Mutations in a minibinder against a DUF861 domain-containing protein

The target was a DUF861 domain-containing protein from Gammaproteobacteria.

Target sequence: MRKAIVAALVFGVTFACSAAEHPVLMRGALLNGEIFADPRAESLDETSASGTVGARDLVVHESDDGCLQTGVYETGRNRYQVDEPYEHDEFMYFLQGGVTLSSGDGTVIEAVAGDGVLVPKGWTGTWDSAGYRKLYVIYDCPD

Starting binder sequence: DEAESEEEVARKVAFIARAAADKNLSRKKMKAYVEILYELLKRNPKSKYVEIIKELVKALMRRLLRNPFRDDDDQ

A model of the two together, with the target as the first chain:
Amino acid sequence: MRKAIVAALVFGVTFACSAAEHPVLMRGALLNGEIFADPRAESLDETSASGTVGARDLVVHESDDGCLQTGVYETGRNRYQVDEPYEHDEFMYFLQGGVTLSSGDGTVIEAVAGDGVLVPKGWTGTWDSAGYRKLYVIYDCPD
Amino acid sequence: DEAESEEEVARKVAFIARAAADKNLSRKKMKAYVEILYELLKRNPKSKYVEIIKELVKALMRRLLRNPFRDDDDQ
């Protein structure tokens, strides 16, 4: 009997064929948090200077090379000193809660529910939040 | 022009897939593996492993993008 040694090539990685190409809808009525009932949603811990809180992430789309992602993220109190330049561009639209972003030049942005924010790649500063739920688009594709 | 054999592609993919199963893999290593996988796709566009490579890239990129605030050095 011959045993297939290569059969475990994707062991430890969830195999999902992303063959379908079509528009993706995030229904507004579900953005109160019901969208996290989607079985693709993940529960995780977020650890910051404010301690560890529970968070939920639903990635509704990612490009084949993984450099473009969009989804919904929800978390509790968090605070970061962003000393290493932000590694991607991120657009956020706050559905609930918000964030205070302070830049080195003295600019301070206080975003609340209903606000959109773009954090550009290369940004450094302070991120401070009592918690939020956001739509996001993250972009880090090569030129 | 230096496309790998399918056996070489399989070995590289298997190594990275096993490394990626470690939930403590450093950001520096995850970035390095993504670059290796991008180059594998570029050099081997007709490999039978292309779709597996793409799934592995997406898995690593999801981890990288989810936590952009930590600067984890290789331990």

All structures and binding outcomes described here were predicted by computation, not measured.

Trial 1 combined A10L, M61W and P68L, which left the binder less likely to bind than the starting design, by the model. The binder's Met61 had rested against target Gly66 and Cys67, and its Pro68 against target Tyr86 and His88, while its Ala10 had no lasting contact. The variant could not be placed reliably, so the cause was unclear.

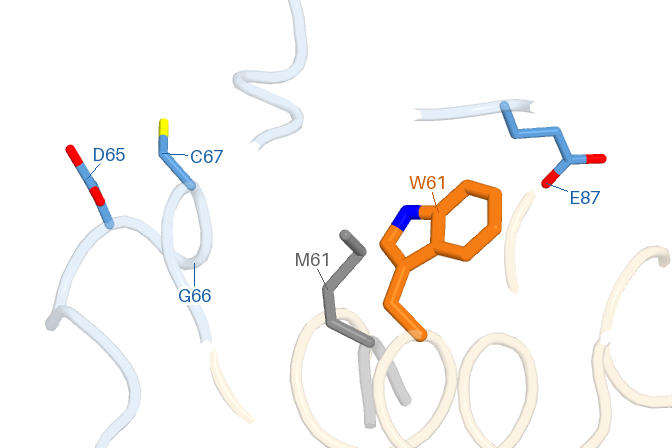
M61W near target Asp65, Gly66, Cys67 and Glu87, with the old side chain gray, the new one orange and target residues blue. The close-ups each come from a single predicted structure, whose polar contacts are dashed; the description keeps to bonds found in a majority of the models.

Trial 2, with I52A, K58E and R62H, lowered the predicted likelihood of binding. Binder Arg62 had formed salt bridges with target Glu42 and Glu62, and binder Lys58 had lain against target Glu62 and Asp64. No dependable pose emerged, but removing positive charge beside these acids was a plausible cost.

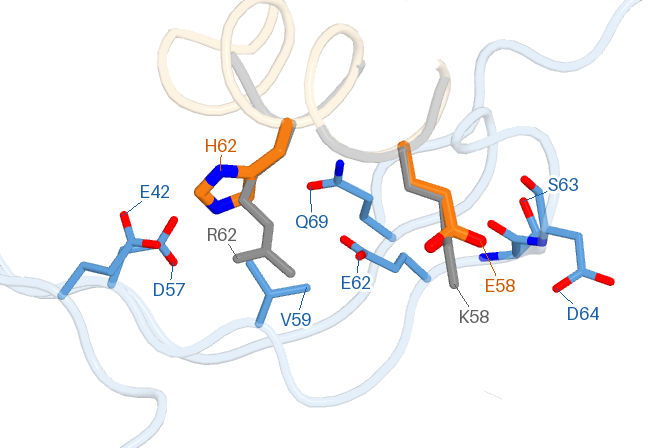
R62H and K58E, overlaid on the earlier pose, near target Glu42, Glu62 and Asp64.

In trial 3, I52M, R62I and F69Y made binding less likely in the model. Isoleucine could not replace the salt bridges of binder Arg62, and tyrosine added a hydroxyl where binder Phe69 had nestled among target Tyr80, Val82, Tyr86 and Trp127. The new contacts were uncertain, and the starting design remained the incumbent.

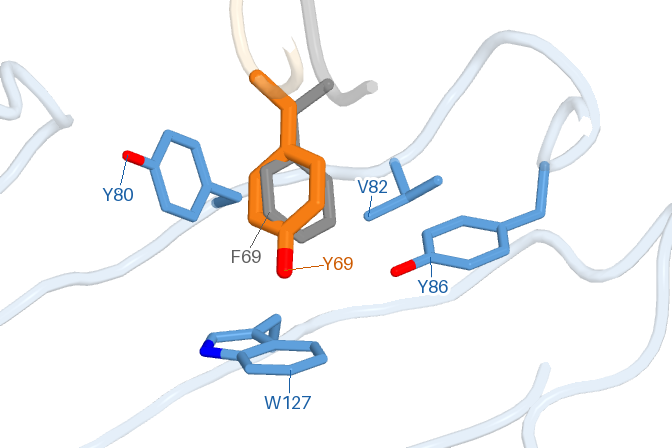
F69Y among target Tyr80, Val82, Tyr86 and Trp127.

Trial 4 tested V13L, which left the modelled chance of binding about the same and was not kept. Neither side chain at this first-helix position consistently met the target.

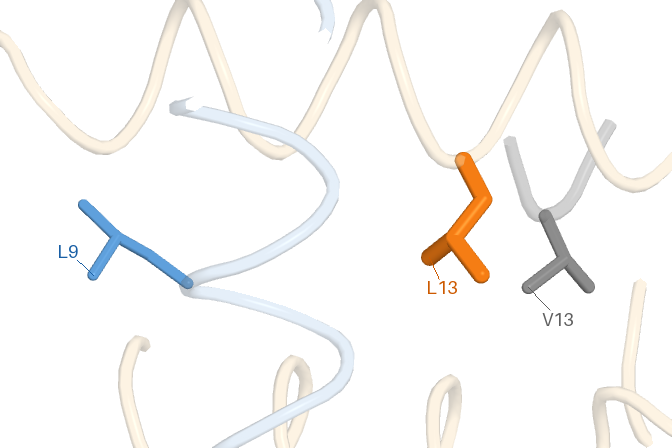
V13L with target Leu9.

Trial 5 introduced M61K, and the model judged the variant more likely to bind. Where methionine in the binder's third helix had only leaned on target Gly66 and Cys67, lysine formed a salt bridge with target Asp140 and hydrogen bonds to the backbones of Gly66 and Asp140. Its charged tip probably suited these oxygens better. The pose shifted, bringing binder Tyr38 against target Pro142 and pairing binder Lys58 with target Asp64, at the cost of some packing around target Asp65. This variant became the incumbent.

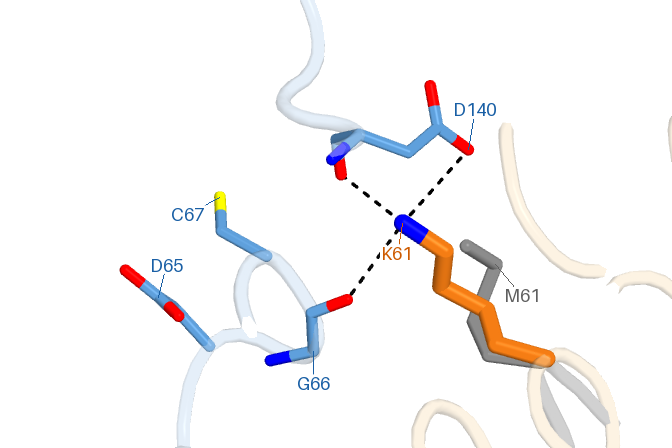
M61K beside target Gly66, Cys67 and Asp140.

Trial 6 brought in E51R, L65F and D71K, making binding far more likely by the model. Binder Phe65 kept leucine's contacts with target Gln69, His88 and Ile138 and also reached Asp140. The other mutations removed likely repulsions, between binder Glu51 and target Asp64 and between binder Asp71 and target Glu84. As the binder moved, its Lys54 replaced Lys58 in the salt bridge to target Asp64. Fuller packing and charge relief may both have helped, and all three mutations were carried forward.

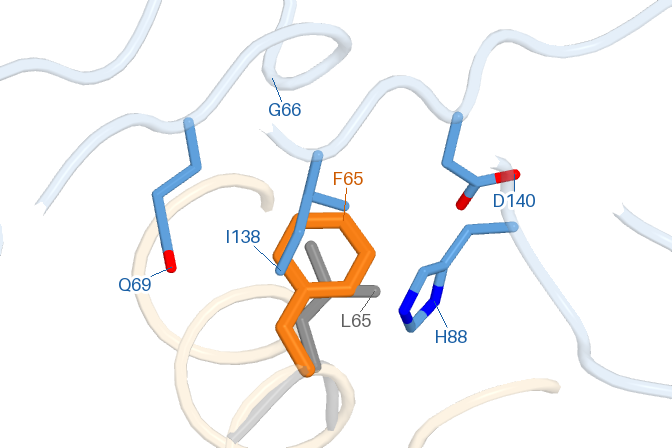
L65F beside target Gln69, His88, Ile138 and Asp140.

With V57S, F65S and F69Y in trial 7, predicted binding became far less likely than for the incumbent. Binder Ser65 hydrogen-bonded to target Gln69 but gave up the ring's packing, a likely source of the loss. Binder Tyr69 kept its neighbors and added a hydrogen bond to target Tyr86, while binder Ser57 lost only glancing contacts. The hydrogen bond from binder Tyr38 to the backbone of target Asp65 also disappeared.

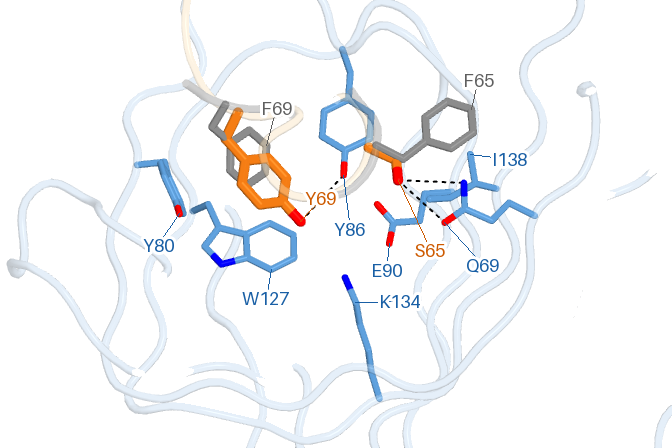
F69Y and F65S with target Gln69, Tyr80, Tyr86, Trp127 and Ile138.

Trial 8, K23P, made no appreciable difference to the predicted likelihood of binding and was set aside. The pose moved, but neither residue at this binder loop position engaged the target.

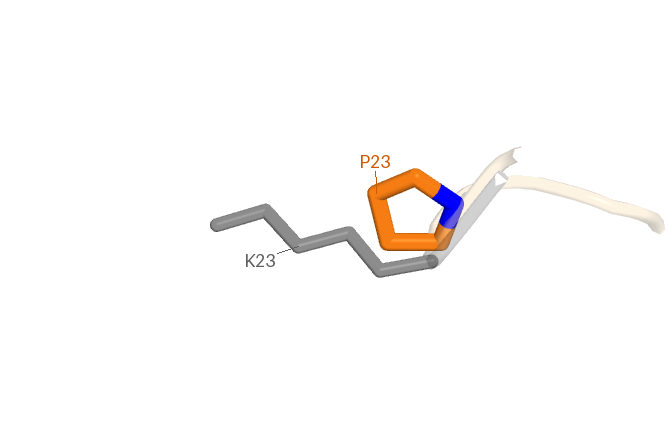
K23P, with no target residue near enough to draw.

Trial 9 combined R51K, K61R and R70Q, and the model found binding less likely. Binder Arg61 preserved lysine's hydrogen bonds and salt bridge but not its close fit against target Gly66 and Asp140. The other new side chains only grazed the target. In the shifted pose, binder Tyr38 lost its hydrogen bond and binder Lys31 and Lys54 lost some packing, so no single cause stood out.

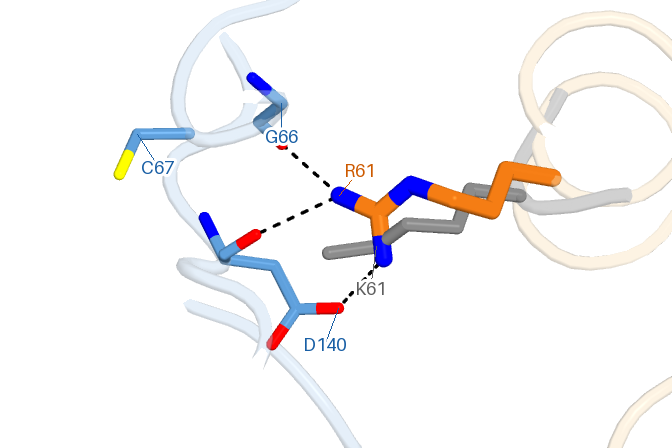
K61R beside target Gly66, Cys67 and Asp140.

In trial 10, F65D alone made the binder far less likely to bind, by the model. Aspartate hydrogen-bonded to target Gln69 and His88 and still touched Ile138, but put a negative charge beside target Asp140. Binder Asp72 also came near target Glu84 and Glu87. The new hydrogen bonds apparently could not offset the repulsion and the missing ring.

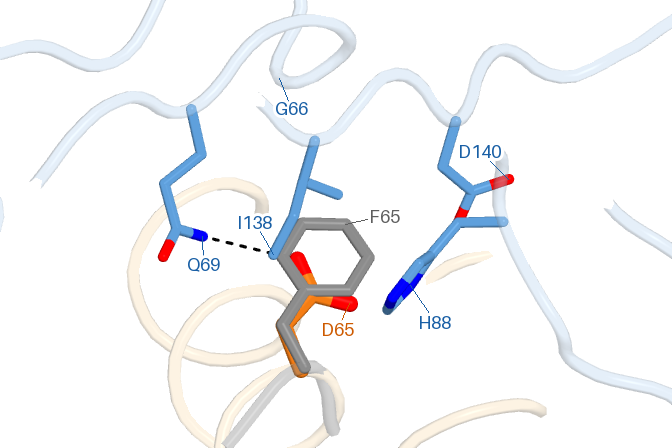
F65D beside target Gln69, His88, Ile138 and Asp140.

Trial 11 carried Y33M, K61F and F69H, and the modelled chance of binding fell sharply. Binder Phe61 lay against target Gly66 and Cys67 as methionine once had, without lysine's salt bridge or hydrogen bonds. That was the likeliest cost, since binder His69 retained the old ring's neighbors and hydrogen-bonded to target Tyr86, and binder position 33 stayed off the interface.

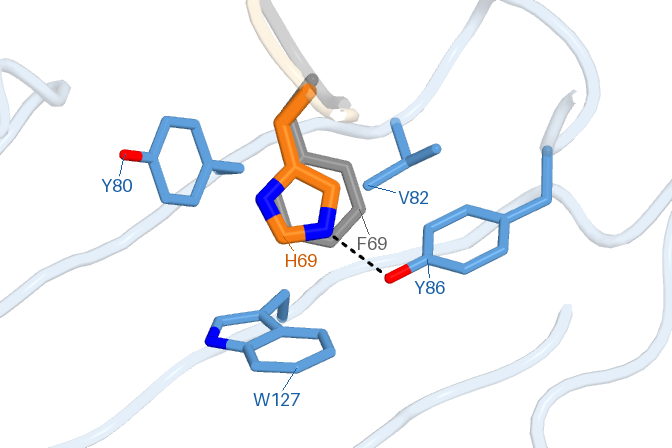
F69H among target Tyr80, Val82, Tyr86 and Trp127.

After A14K, K23P and F65Y in trial 12, the model rated binding about as likely as before, and the incumbent stayed. Binder Tyr65 kept phenylalanine's contacts and added a hydrogen bond to target Asp140, although binder Lys61 and Pro68 lost some packing. The other mutations lay outside the interface, suggesting that either ring was acceptable here.

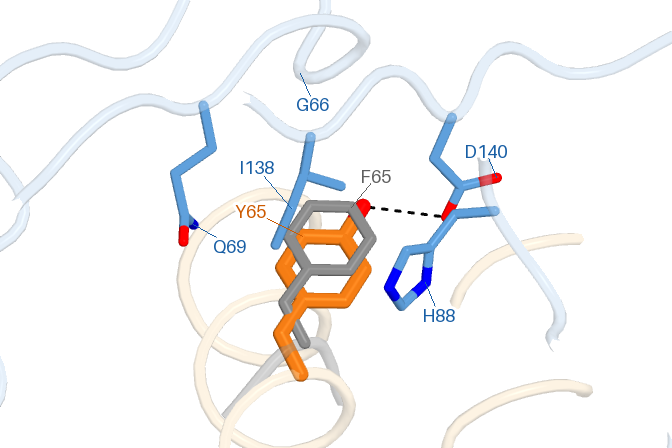
F65Y beside target Gln69, His88, Ile138 and Asp140.

Trial 13 tested A21Q, with essentially no change in the predicted chance of binding. Neither residue at this position in the binder's first helix held a target contact, and the mutation was dropped.

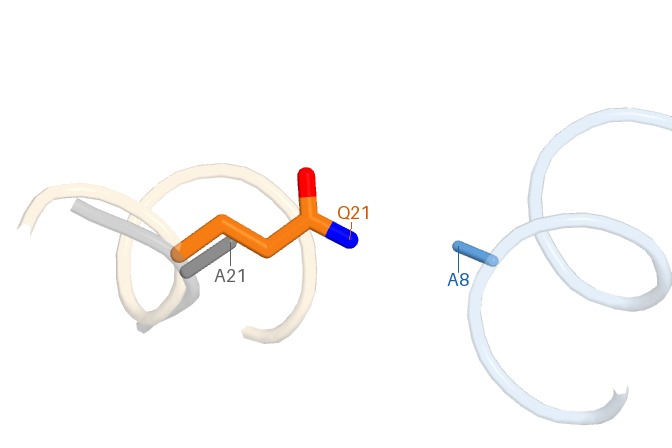
A21Q with target Ala8.

Trial 14 joined K23P, K58V and R70Q in a variant that was more likely to bind, by the model, and became the incumbent. Binder Lys58 had touched target Glu62, whereas valine fitted against both Glu62 and Asp64. Binder positions 23 and 70 had no stable contacts before or after. Binder Arg62 regained its salt bridge to target Glu42, although binder Asp72 approached the like-charged target Glu84 and Glu87. Valine's fit may have helped, but K58V was never tested alone.

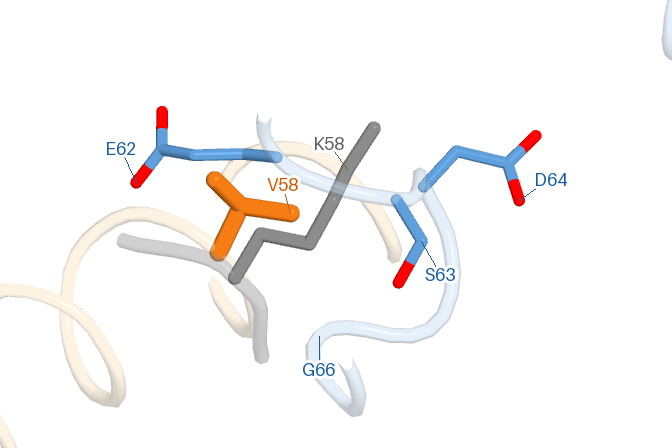
K58V beside target Glu62, Ser63 and Asp64.

Trial 15 applied A21Q to the new incumbent, and modelled binding stayed about equally likely. Glutamine, like alanine, found no regular partner on the target and was not retained.

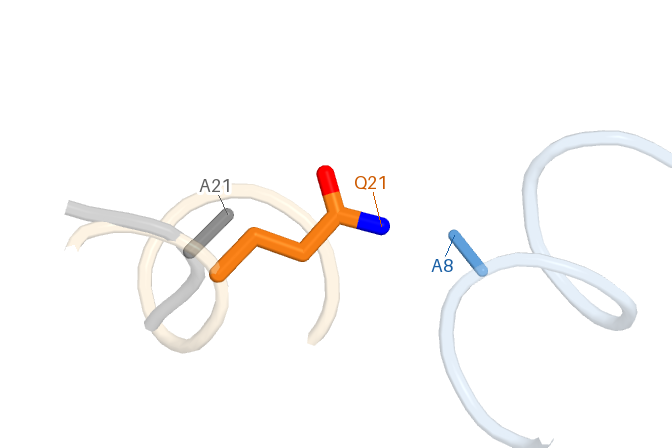
A21Q shown with target Ala8.

In trial 16, K31R, R51Q and F65L left the binder far less likely to bind in the model. Binder Arg31 kept the salt bridge to target Glu87, and binder position 51 remained out of contact. Binder Leu65 still met target Gln69, His88 and Ile138 but no longer reached Asp140. Together with trial 6, this pointed to the value of the ring, though neither trial isolated it.

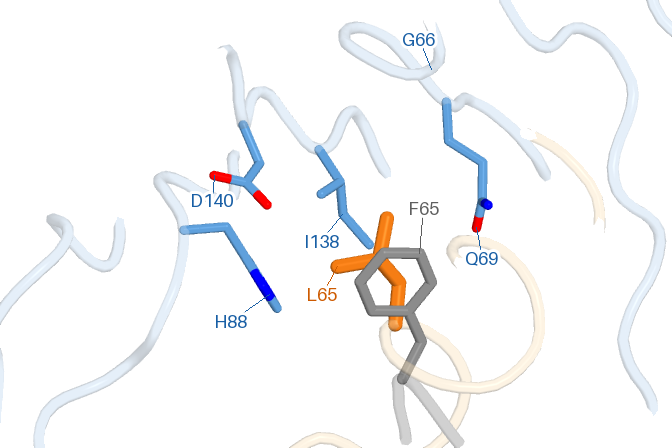
F65L beside target Gln69, His88, Ile138 and Asp140.

The best design came from trial 14 and carried K23P, E51R, K58V, M61K, L65F, R70Q and D71K. By the model, it was far more likely to bind than the start, and its interface was predicted with confidence.

Final binder sequence: DEAESEEEVARKVAFIARAAADPNLSRKKMKAYVEILYELLKRNPKSKYVRIIKELVVALKRRLFRNPFQKDDDQ

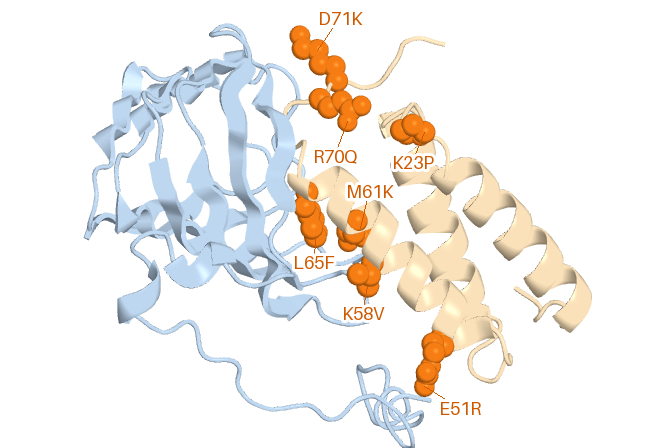
The final complex, with the target pale blue, the binder pale orange and side chains that differ from the start as orange spheres.

Overall, the predictions favored a binder that met this acidic surface with positive charges and aromatic rings. The best-supported choices were lysine at binder position 61, bonding to target Gly66 and Asp140, and phenylalanine or tyrosine at 65, covering target Gln69, His88, Ile138 and Asp140. Compact valine at binder position 58 appeared to fit as well.

Other contacts were present in the best design but never tested singly. Binder Phe69 sat among target Tyr80, Val82, Tyr86 and Trp127, and binder Tyr38 hydrogen-bonded to the backbone of target Asp65. Salt bridges linked binder Arg27 and Lys31 to target Glu87, binder Lys54 to target Asp64, and binder Arg62 and Arg66 to the target patch of Glu42, Asp57 and Glu62. The predictions argued against smaller or acidic side chains at binder position 65 and, on evidence from combined mutations, against replacing binder Lys61 or Arg62 or putting acids at binder positions 51, 58 and 71.